Target, RNA polymerase from Candidatus Regiella insecticola (possibly a single domain): MLQQAETWAAQYAQGVITTAKEEADDKLSNELARLVALKKVNPSIRDEEIITLQNNREQVLAHLNQASYRLDAIRLIVVTH

Starting antibody Fv: VH: QVQLQESGAEVMKPGASVKISCKATGYSITDNAMEWVKQRPGHGLEWIGEIFPAQGKTYYNEKFKGKATFTADTSSNTAYMQLSSLTSEDSAVYYCARDLEGFDYWGQGTTLTVSS VL: DIELTQSPATLSVTPGDSVSLSCRASQSISIHLHWYQQKSHESPRLLIKYASKSESGIPSRFSGSGSGTDFTLSINSVETEDFGMYFCQQELLRPLTFGGGTKLEIK

Computed backbone of the complex, before any changes:
Amino acid sequence: MLQQAETWAAQYAQGVITTAKEEADDKLSNELARLVALKKVNPSIRDEEIITLQNNREQVLAHLNQASYRLDAIRLIVVTH
Amino acid sequence: QVQLQESGAEVMKPGASVKISCKATGYSITDNAMEWVKQRPGHGLEWIGEIFPAQGKTYYNEKFKGKATFTADTSSNTAYMQLSSLTSEDSAVYYCARDLEGFDYWGQGTTLTVSS
Amino acid sequence: DIELTQSPATLSVTPGDSVSLSCRASQSISIHLHWYQQKSHESPRLLIKYASKSESGIPSRFSGSGSGTDFTLSINSVETEDFGMYFCQQELLRPLTFGGGTKLEIK
Repeated sequence: MLQQAETWAAQYAQGVITTAKEEADDKLSNELARLVALKKVNPSIRDEEIITLQNNREQVLAHLNQASYRLDAIRLIVVTH
Repeated sequence: QVQLQESGAEVMKPGASVKISCKATGYSITDNAMEWVKQRPGHGLEWIGEIFPAQGKTYYNEKFKGKATFTADTSSNTAYMQLSSLTSEDSAVYYCARDLEGFDYWGQGTTLTVSS
Repeated sequence: DIELTQSPATLSVTPGDSVSLSCRASQSISIHLHWYQQKSHESPRLLIKYASKSESGIPSRFSGSGSGTDFTLSINSVETEDFGMYFCQQELLRPLTFGGGTKLEIK
């Protein structure tokens, strides 16, 4: 019962992380597309703003991947003990 | 109907300057950027730069700074590119293009030949 | 500068063949890649925008896919009017850059 409940909790947490990754990726990709489109009609939009947005996207995805890695490590410990 | 009409072919001597025109019909050049592209055999397509005619703002590929100068005349709906200090390396076909969602309309190309 | 590497440089095919042309970016450009066709003695023609969206009036046998760094232009059942040069172009960052091109020629 305890081991099964821990397995269900790990599966639920992985589902939340997966959903958060998808939502963050969609939001940041939409922001990028909007900024690129604005750059075509507004010369005040600088490439540095595009680069900053790409870097922020990479950092958010990296943090969510690290959370997924830590969750997988917890699942392995639970299953072995 | 959108159309970009470039000026005719040019034969120039080294050291001269040339001004290529790109007249737009079917839309206003103040709506978006106008792009300029160079094509030589064996070198593919090279982006020279762009002008935003409404604000007069220009961006140049570093390779063409000092070589190319963009201007626009919004009253005649025409963009211009001047090439200075011509050399044989400037012999190419030059295109103007409208950039909306990609380069959706292109001029017919202006062939420039630089020979002594 | 973002480099675009197209392969193969030349693709020799018989009409009716299906082909794929590759474009690889030196860094992620998301979906901000366009494909152009250039026939002999003509200006380039926009085929595919944003990696996968067909420009109006482009035959359905042309399709694009990919994101990030790897992109593909597919031509299902090549027709004789399809022979010519194909270029990819990125429009994420200045300077805007083109691939070196793929020549599609009759076998």

The site is a largely helical surface running from D25 to L61, with neighboring lysines K39 and K40, a loop bearing P43, and hydrophobic side chains such as V36, I50 and I51. At the start, CDR-H2 covers P43, CDR-H3 meets K40, CDR-L1 reaches A33, V36 and Q54, and CDR-L3 spans the lysines, D47 and the isoleucines. Antibody residues are marked HC (heavy chain) or LC (light chain), unmarked residues are the target's, and numbering is sequential along each chain. All structures and outcomes here are computed predictions of the interface, not measurements.

Trial 1 introduces HC L100G in CDR-H3, and predicted binding is stronger than for the starting design. The position hydrogen-bonds to K40 through its backbone, which glycine does as readily as leucine. LC E91 stops packing against K40, and no new contact accounts for the gain. This variant becomes the incumbent, the best design so far.

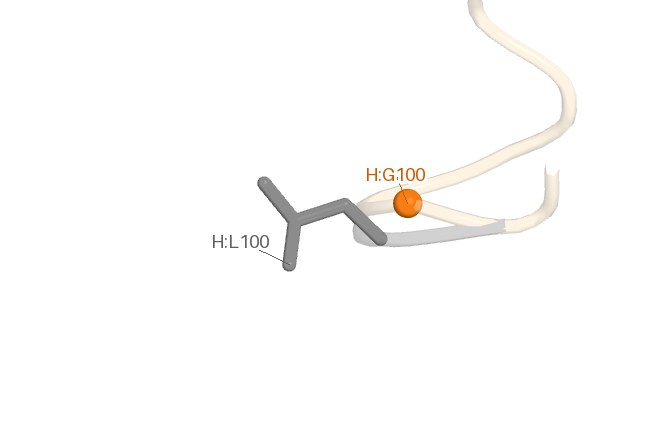
HC L100G, with the old side chain gray and the new residue orange; target residues, blue in close-ups, are too distant to be drawn. Throughout, dashed lines are the polar contacts of just the one model drawn; the text goes by what most predictions agree on, which may be fewer bonds.

Trial 2 combines LC H32L in CDR-L1 with LC E91S in CDR-L3, leaving predicted affinity about the same. The leucine keeps the contacts with A33 and V36 and adds target L32. The serine gives up a salt bridge to K40, but HC E35 and HC E50 pair with that lysine instead, and several backbone hydrogen bonds change. Gains and losses may cancel, and the incumbent stays.

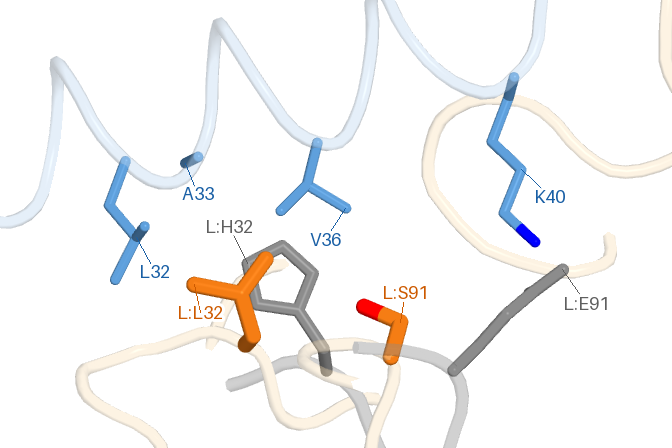
LC H32L and LC E91S with target L32, A33, V36 and K40.

In trial 3, LC H32N is disfavored by the calculation. The smaller asparagine still rests against V36 but no longer reaches A33. Around K40, the HC D99 salt bridge disappears, while LC Y50 and LC E91 gain contacts. The cost could lie in this rearrangement as well as in the local packing.

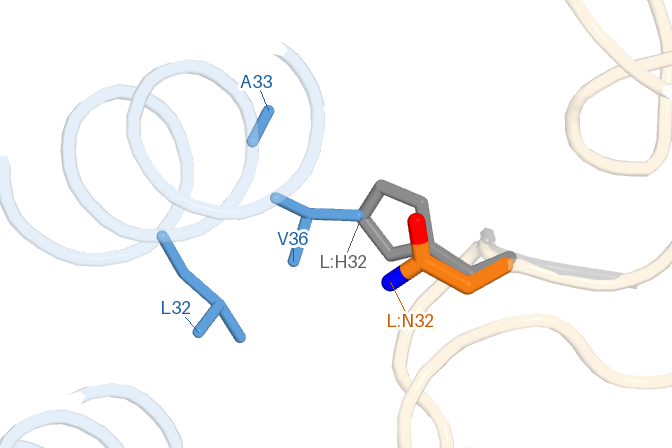
LC H32N with target L32, A33 and V36.

Trial 4 makes HC G100D, and predicted binding is far weaker. The glycine's backbone bonds to K40, whereas the variant cannot be placed reliably on the target. An acid near a lysine looks attractive, but this one falls between HC D99 and HC E101, where crowded charge or lost flexibility may distort the loop.

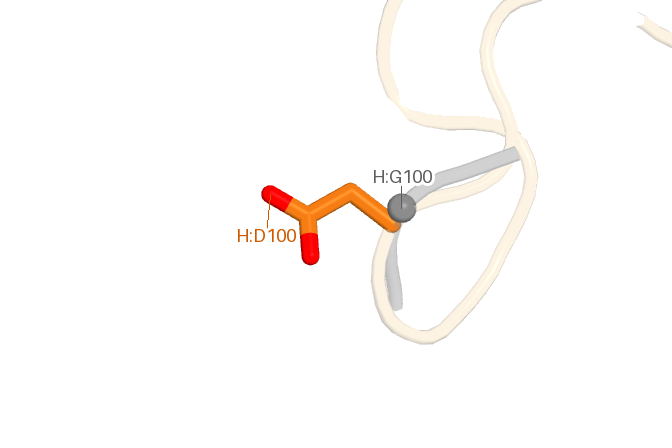
HC G100D, with no target residue near enough to draw.

Trial 5 pairs LC L92P with LC L93I in CDR-L3 and is expected to reduce affinity sharply. In the incumbent, LC L92 lies against target L32, I50 and Q54 and bonds to K39 through its backbone, while LC L93 covers D47, I50 and I51. No dependable complex emerges for the variant. Proline restricts the backbone and isoleucine branches close to it, so either could reshape the loop.

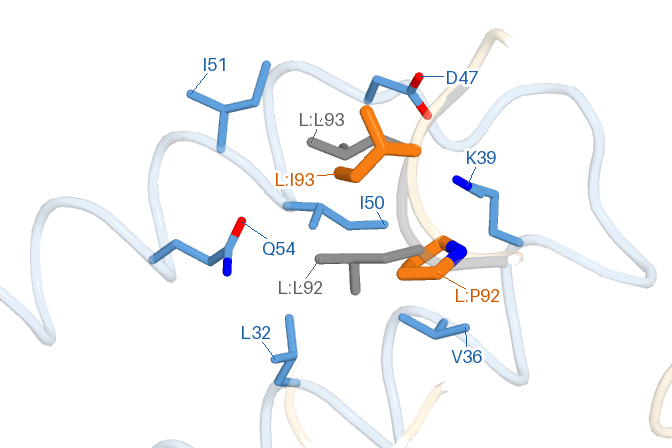
LC L92P and LC L93I, laid onto the earlier design's pose, with target L32, K39, D47, I50, I51 and Q54.

With LC L93N alone, in trial 6, predicted affinity is much lower. The leucine's packing on D47, I50 and I51 gives way to an uncertain binding mode. Asparagine has a similar shape but is polar, which suggests that the target's isoleucines call for a hydrophobic partner here.

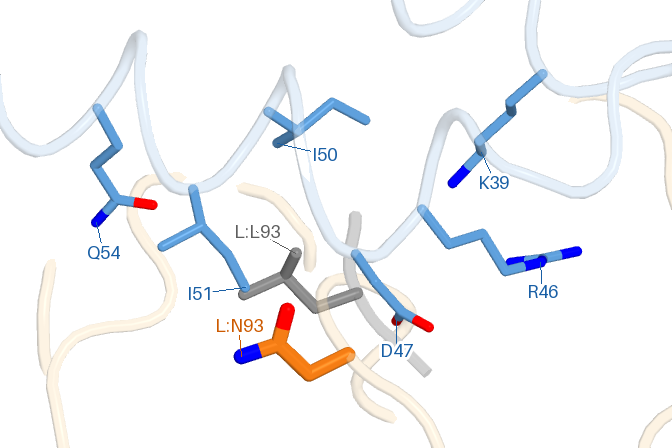
LC L93N with target residues including D47, I50 and I51.

Trial 7 brings together HC D99Q in CDR-H3 and LC L96Y in CDR-L3, and the calculation favors the pair. The glutamine trades a salt bridge with K40 for packing against it. The tyrosine hydrogen-bonds to K39, where the shorter leucine had no consistent contact. K40 also gains a hydrogen bond from LC Y50 and packing from LC E91, so the lysines appear better enclosed. Neither mutation can be credited alone, and both enter the incumbent.

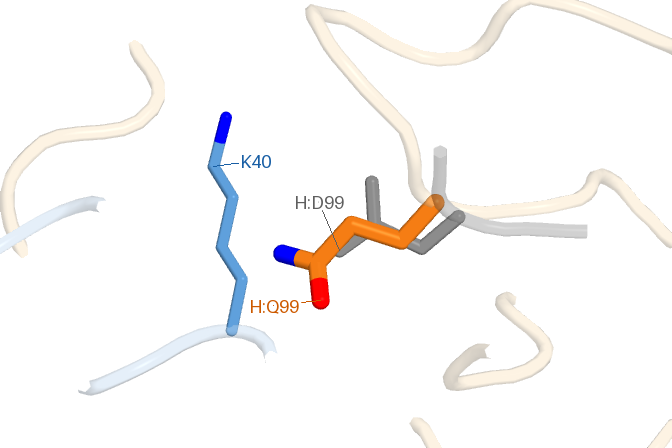
HC D99Q with target K40.

Trial 8 tests LC H32L with LC L93S, and predicted binding is much weaker. The original residues cover A33 and V36, and D47, I50 and I51, respectively; the variant has no trustworthy placement. Since LC H32L was tolerated in trial 2 and a polar replacement for LC L93 was costly in trial 6, the serine is the likelier cause, though it is not isolated.

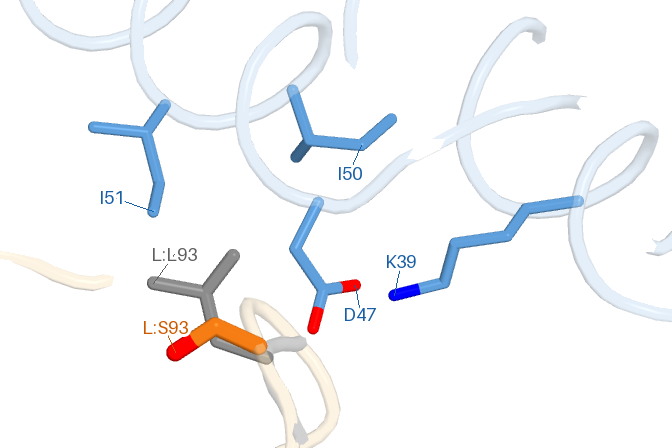
LC L93S with target K39, D47, I50 and I51.

In trial 9, HC Q99R with LC H32F is strongly disfavored by the calculation. The glutamine had rested on K40 and the histidine on A33 and V36, but the new complex is too uncertain to assign contacts. Arginine may repel the lysine, or phenylalanine may crowd the helix.

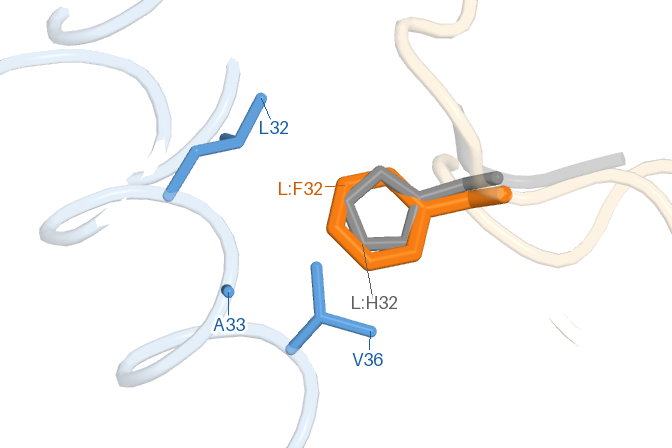
LC H32F with target L32, A33 and V36.

Trial 10 makes HC K57R in CDR-H2 and HC E101L in CDR-H3, and predicted affinity is far lower. Beforehand, the lysine leans on P43 and the glutamate only grazes K40; afterward, the antibody finds no reliable orientation. Removing negative charge near the target's lysines may matter, but these modest contacts do not explain so large an effect.

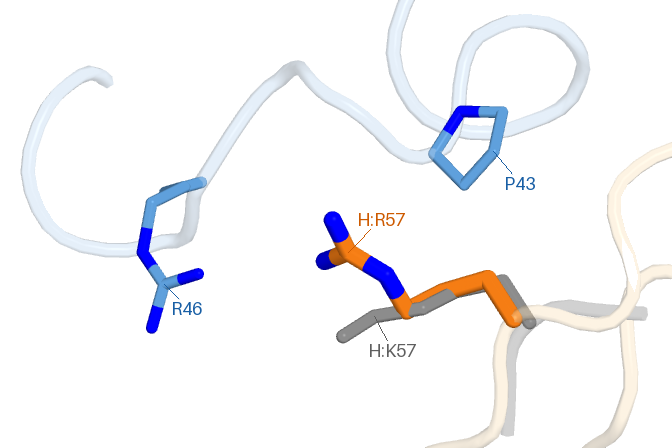
HC K57R with target P43 and R46.

Trial 11 joins HC F52Y in CDR-H2 to LC L93A, a combination expected to reduce affinity. The tyrosine keeps the ring's contacts with K40 and P43 and adds a hydrogen bond to the K39 backbone. The alanine still touches D47 and I51 but falls short of I50. Elsewhere, LC S28 alters its bond to Q54 and gains E58, and LC E91 loses its packing on K40. Uncovering I50 plausibly outweighs the new polar contacts.

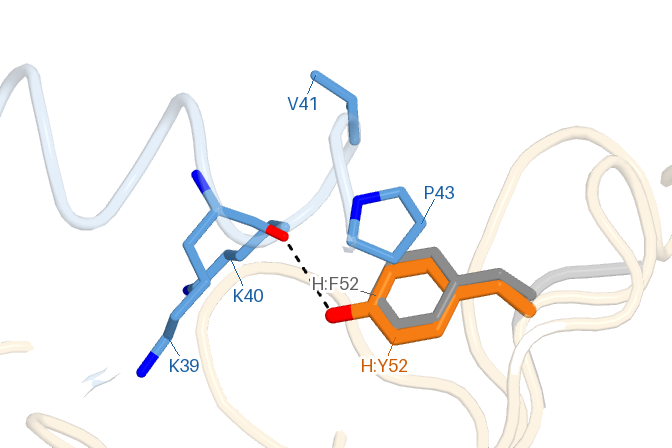
HC F52Y with target K39, K40, V41 and P43.

Trial 12 combines HC F52Y with LC Y96F, and predicted binding is far weaker. HC Y52 again bonds to the K39 backbone and stays on P43, but both it and LC E91 lose their packing against K40. Lacking a hydroxyl, LC F96 cannot hydrogen-bond to K39 and makes no lasting contact. A looser hold on either lysine could be responsible.

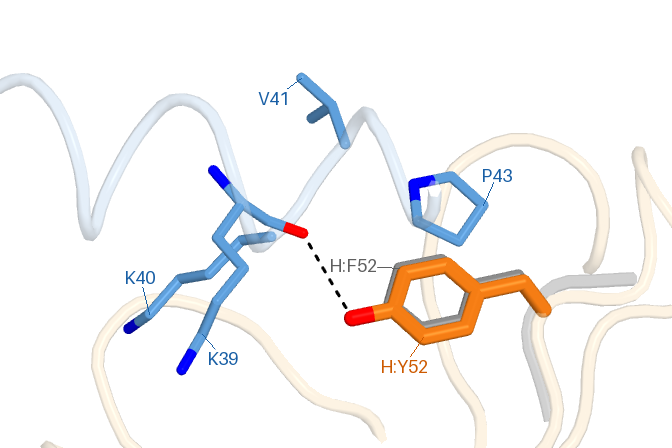
HC F52Y beside target K39, K40, V41 and P43.

In trial 13, the CDR-H2 mutations HC F52T and HC Y59S are expected to reduce affinity greatly. The phenylalanine had covered K40 and P43, and the tyrosine had bonded to the P43 backbone. With both rings gone, no credible binding mode is found. Threonine and serine carry hydroxyls but are probably too short to hold the target loop.

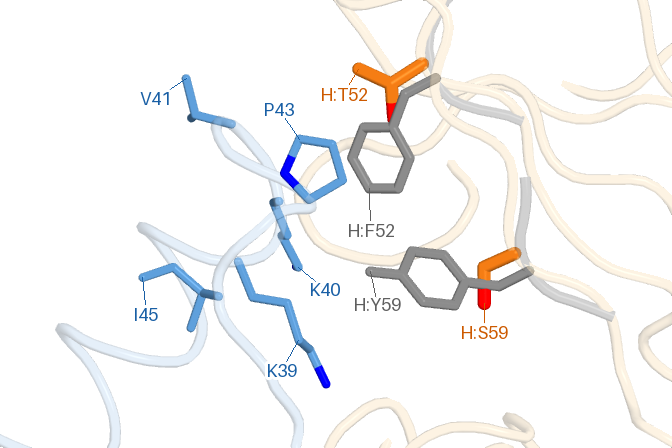
HC F52T and HC Y59S with target K39, K40, V41, P43 and I45.

Trial 14 places LC S28R and LC S30D in CDR-L1, and predicted affinity is higher. The arginine retains the backbone hydrogen bond to Q54, adds a salt bridge to D25 and lies against R57 despite their like charges. The aspartate turns a glancing contact into a salt bridge with R57, which may offset that repulsion. Although LC L92 loses contact with target L32, the new charges appear to complement the D25 and R57 pair. Both mutations join the incumbent.

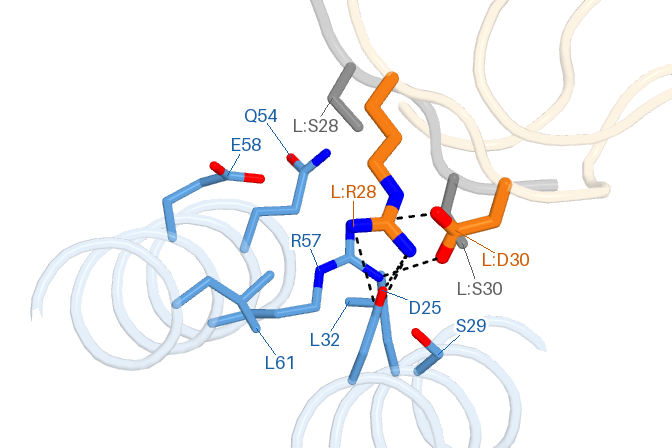
LC S28R and LC S30D with target residues including D25, Q54 and R57.

Trial 15 applies LC D30I and the reversion LC Y96L, which the calculation strongly disfavors. The isoleucine gains packing on target L32 but forfeits the R57 salt bridge, and LC R28 loses its hold on D25 and R57. LC Y96, by now only brushing K39, gives way to a leucine with no persistent contact. Loss of the CDR-L1 charge network is a likely cause, although the reversion may contribute.

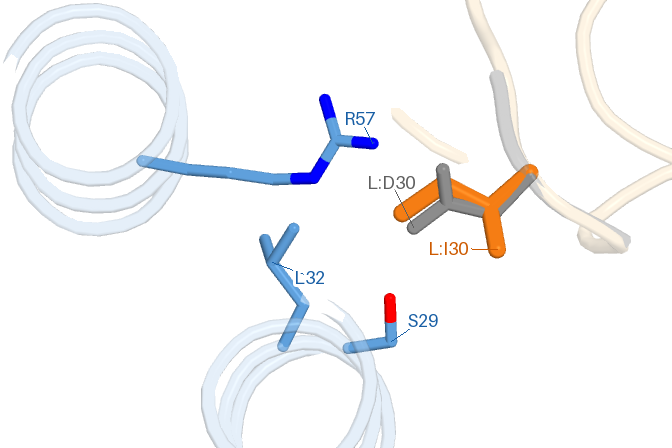
LC D30I with target S29, L32 and R57.

Trial 16 repeats LC H32N on the present incumbent, and predicted binding is essentially unchanged. Packing on A33 and V36 dwindles to a light touch on V36. The contrast with trial 3 suggests a dependence on context: there is now no HC D99 salt bridge to lose, and the new salt bridges may steady CDR-L1. The histidine is kept.

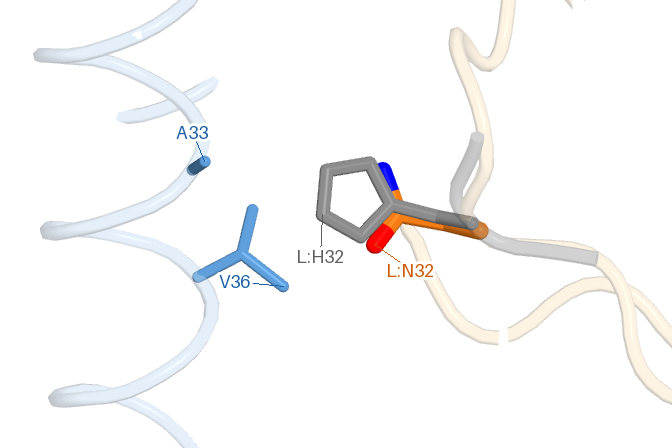
LC H32N with target A33 and V36.

In trial 17, HC F52Y alone is neither favored nor disfavored by the calculation. The tyrosine stays on P43 and bonds to the K39 backbone, and LC Y96 regains its bond to K39. In exchange, K40 loses packing from this ring and LC E91, along with the LC Y50 hydrogen bond. The even trade points to LC L93A and LC Y96F as the costlier mutations in trials 11 and 12, though the background differs. The incumbent stands.

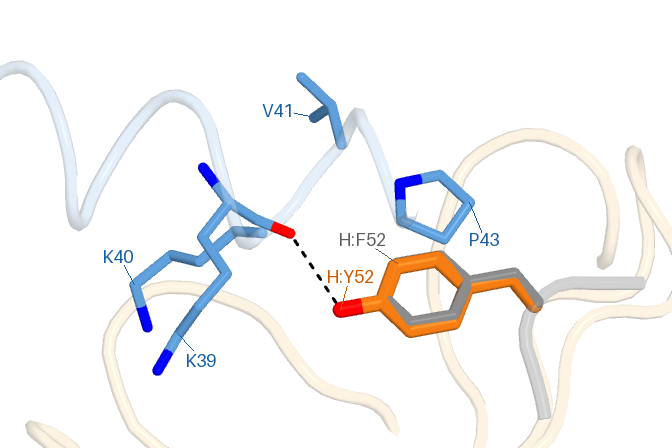
HC F52Y near target K39, K40, V41 and P43.

Trial 18 introduces LC I31K in CDR-L1, and predicted affinity stays about level. Neither isoleucine nor lysine keeps in touch with the target, which probably explains why so different a side chain is tolerated. The mutation is not carried forward.

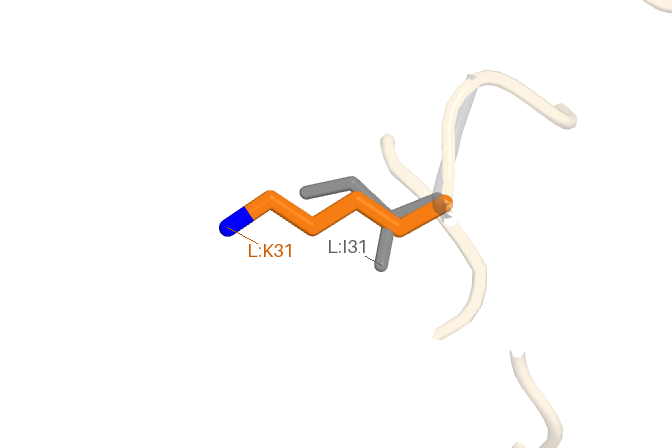
LC I31K, with no target residue near enough to draw.

The best design overall is the incumbent from trial 14, carrying HC D99Q, HC L100G, LC S28R, LC S30D and LC L96Y. Its predicted binding is far stronger than that of the starting design, and its interface is modelled with moderate confidence.

Final antibody Fv: VH: QVQLQESGAEVMKPGASVKISCKATGYSITDNAMEWVKQRPGHGLEWIGEIFPAQGKTYYNEKFKGKATFTADTSSNTAYMQLSSLTSEDSAVYYCARQGEGFDYWGQGTTLTVSS VL: DIELTQSPATLSVTPGDSVSLSCRASQRIDIHLHWYQQKSHESPRLLIKYASKSESGIPSRFSGSGSGTDFTLSINSVETEDFGMYFCQQELLRPYTFGGGTKLEIK

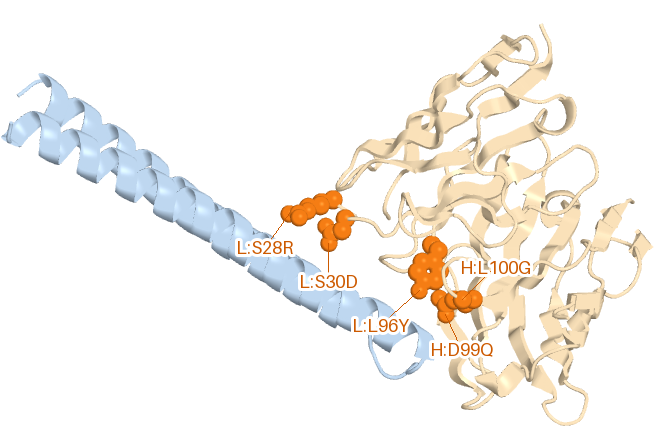
The whole final complex, with the target pale blue, the antibody pale orange and the side chains that differ from the start as orange spheres.

Against this target, the predictions favor a binder that covers the isoleucine patch, surrounds the lysines and matches the charges around them. The patch takes leucine, with LC L93 on I50 and I51 and LC L92 beside it, while LC R94 pairs with D47. K40 is served by an acid at LC E91, neutral polar side chains at HC Q99 and LC Y50, and the backbone of HC G100, where glycine is preferred to leucine or aspartate. Near K39, tyrosine appears best at LC Y96, although its hydrogen bond comes and goes. The P43 loop suits the aromatic residues HC F52, where tyrosine does about as well, and HC Y59. D25 and R57 are best met by the oppositely charged pair LC R28 and LC D30.

The predictions argue against a polar or very small replacement for LC L93 and against aspartate in place of HC G100. On the weaker evidence of paired mutations, they also discourage proline at LC L92, arginine at HC Q99, HC K57R with HC E101L, shrinking the CDR-H2 aromatics and breaking the CDR-L1 charge pair. LC I31 tolerates lysine and LC H32 tolerates some changes depending on context, but neither offers a predicted gain with the residues tried.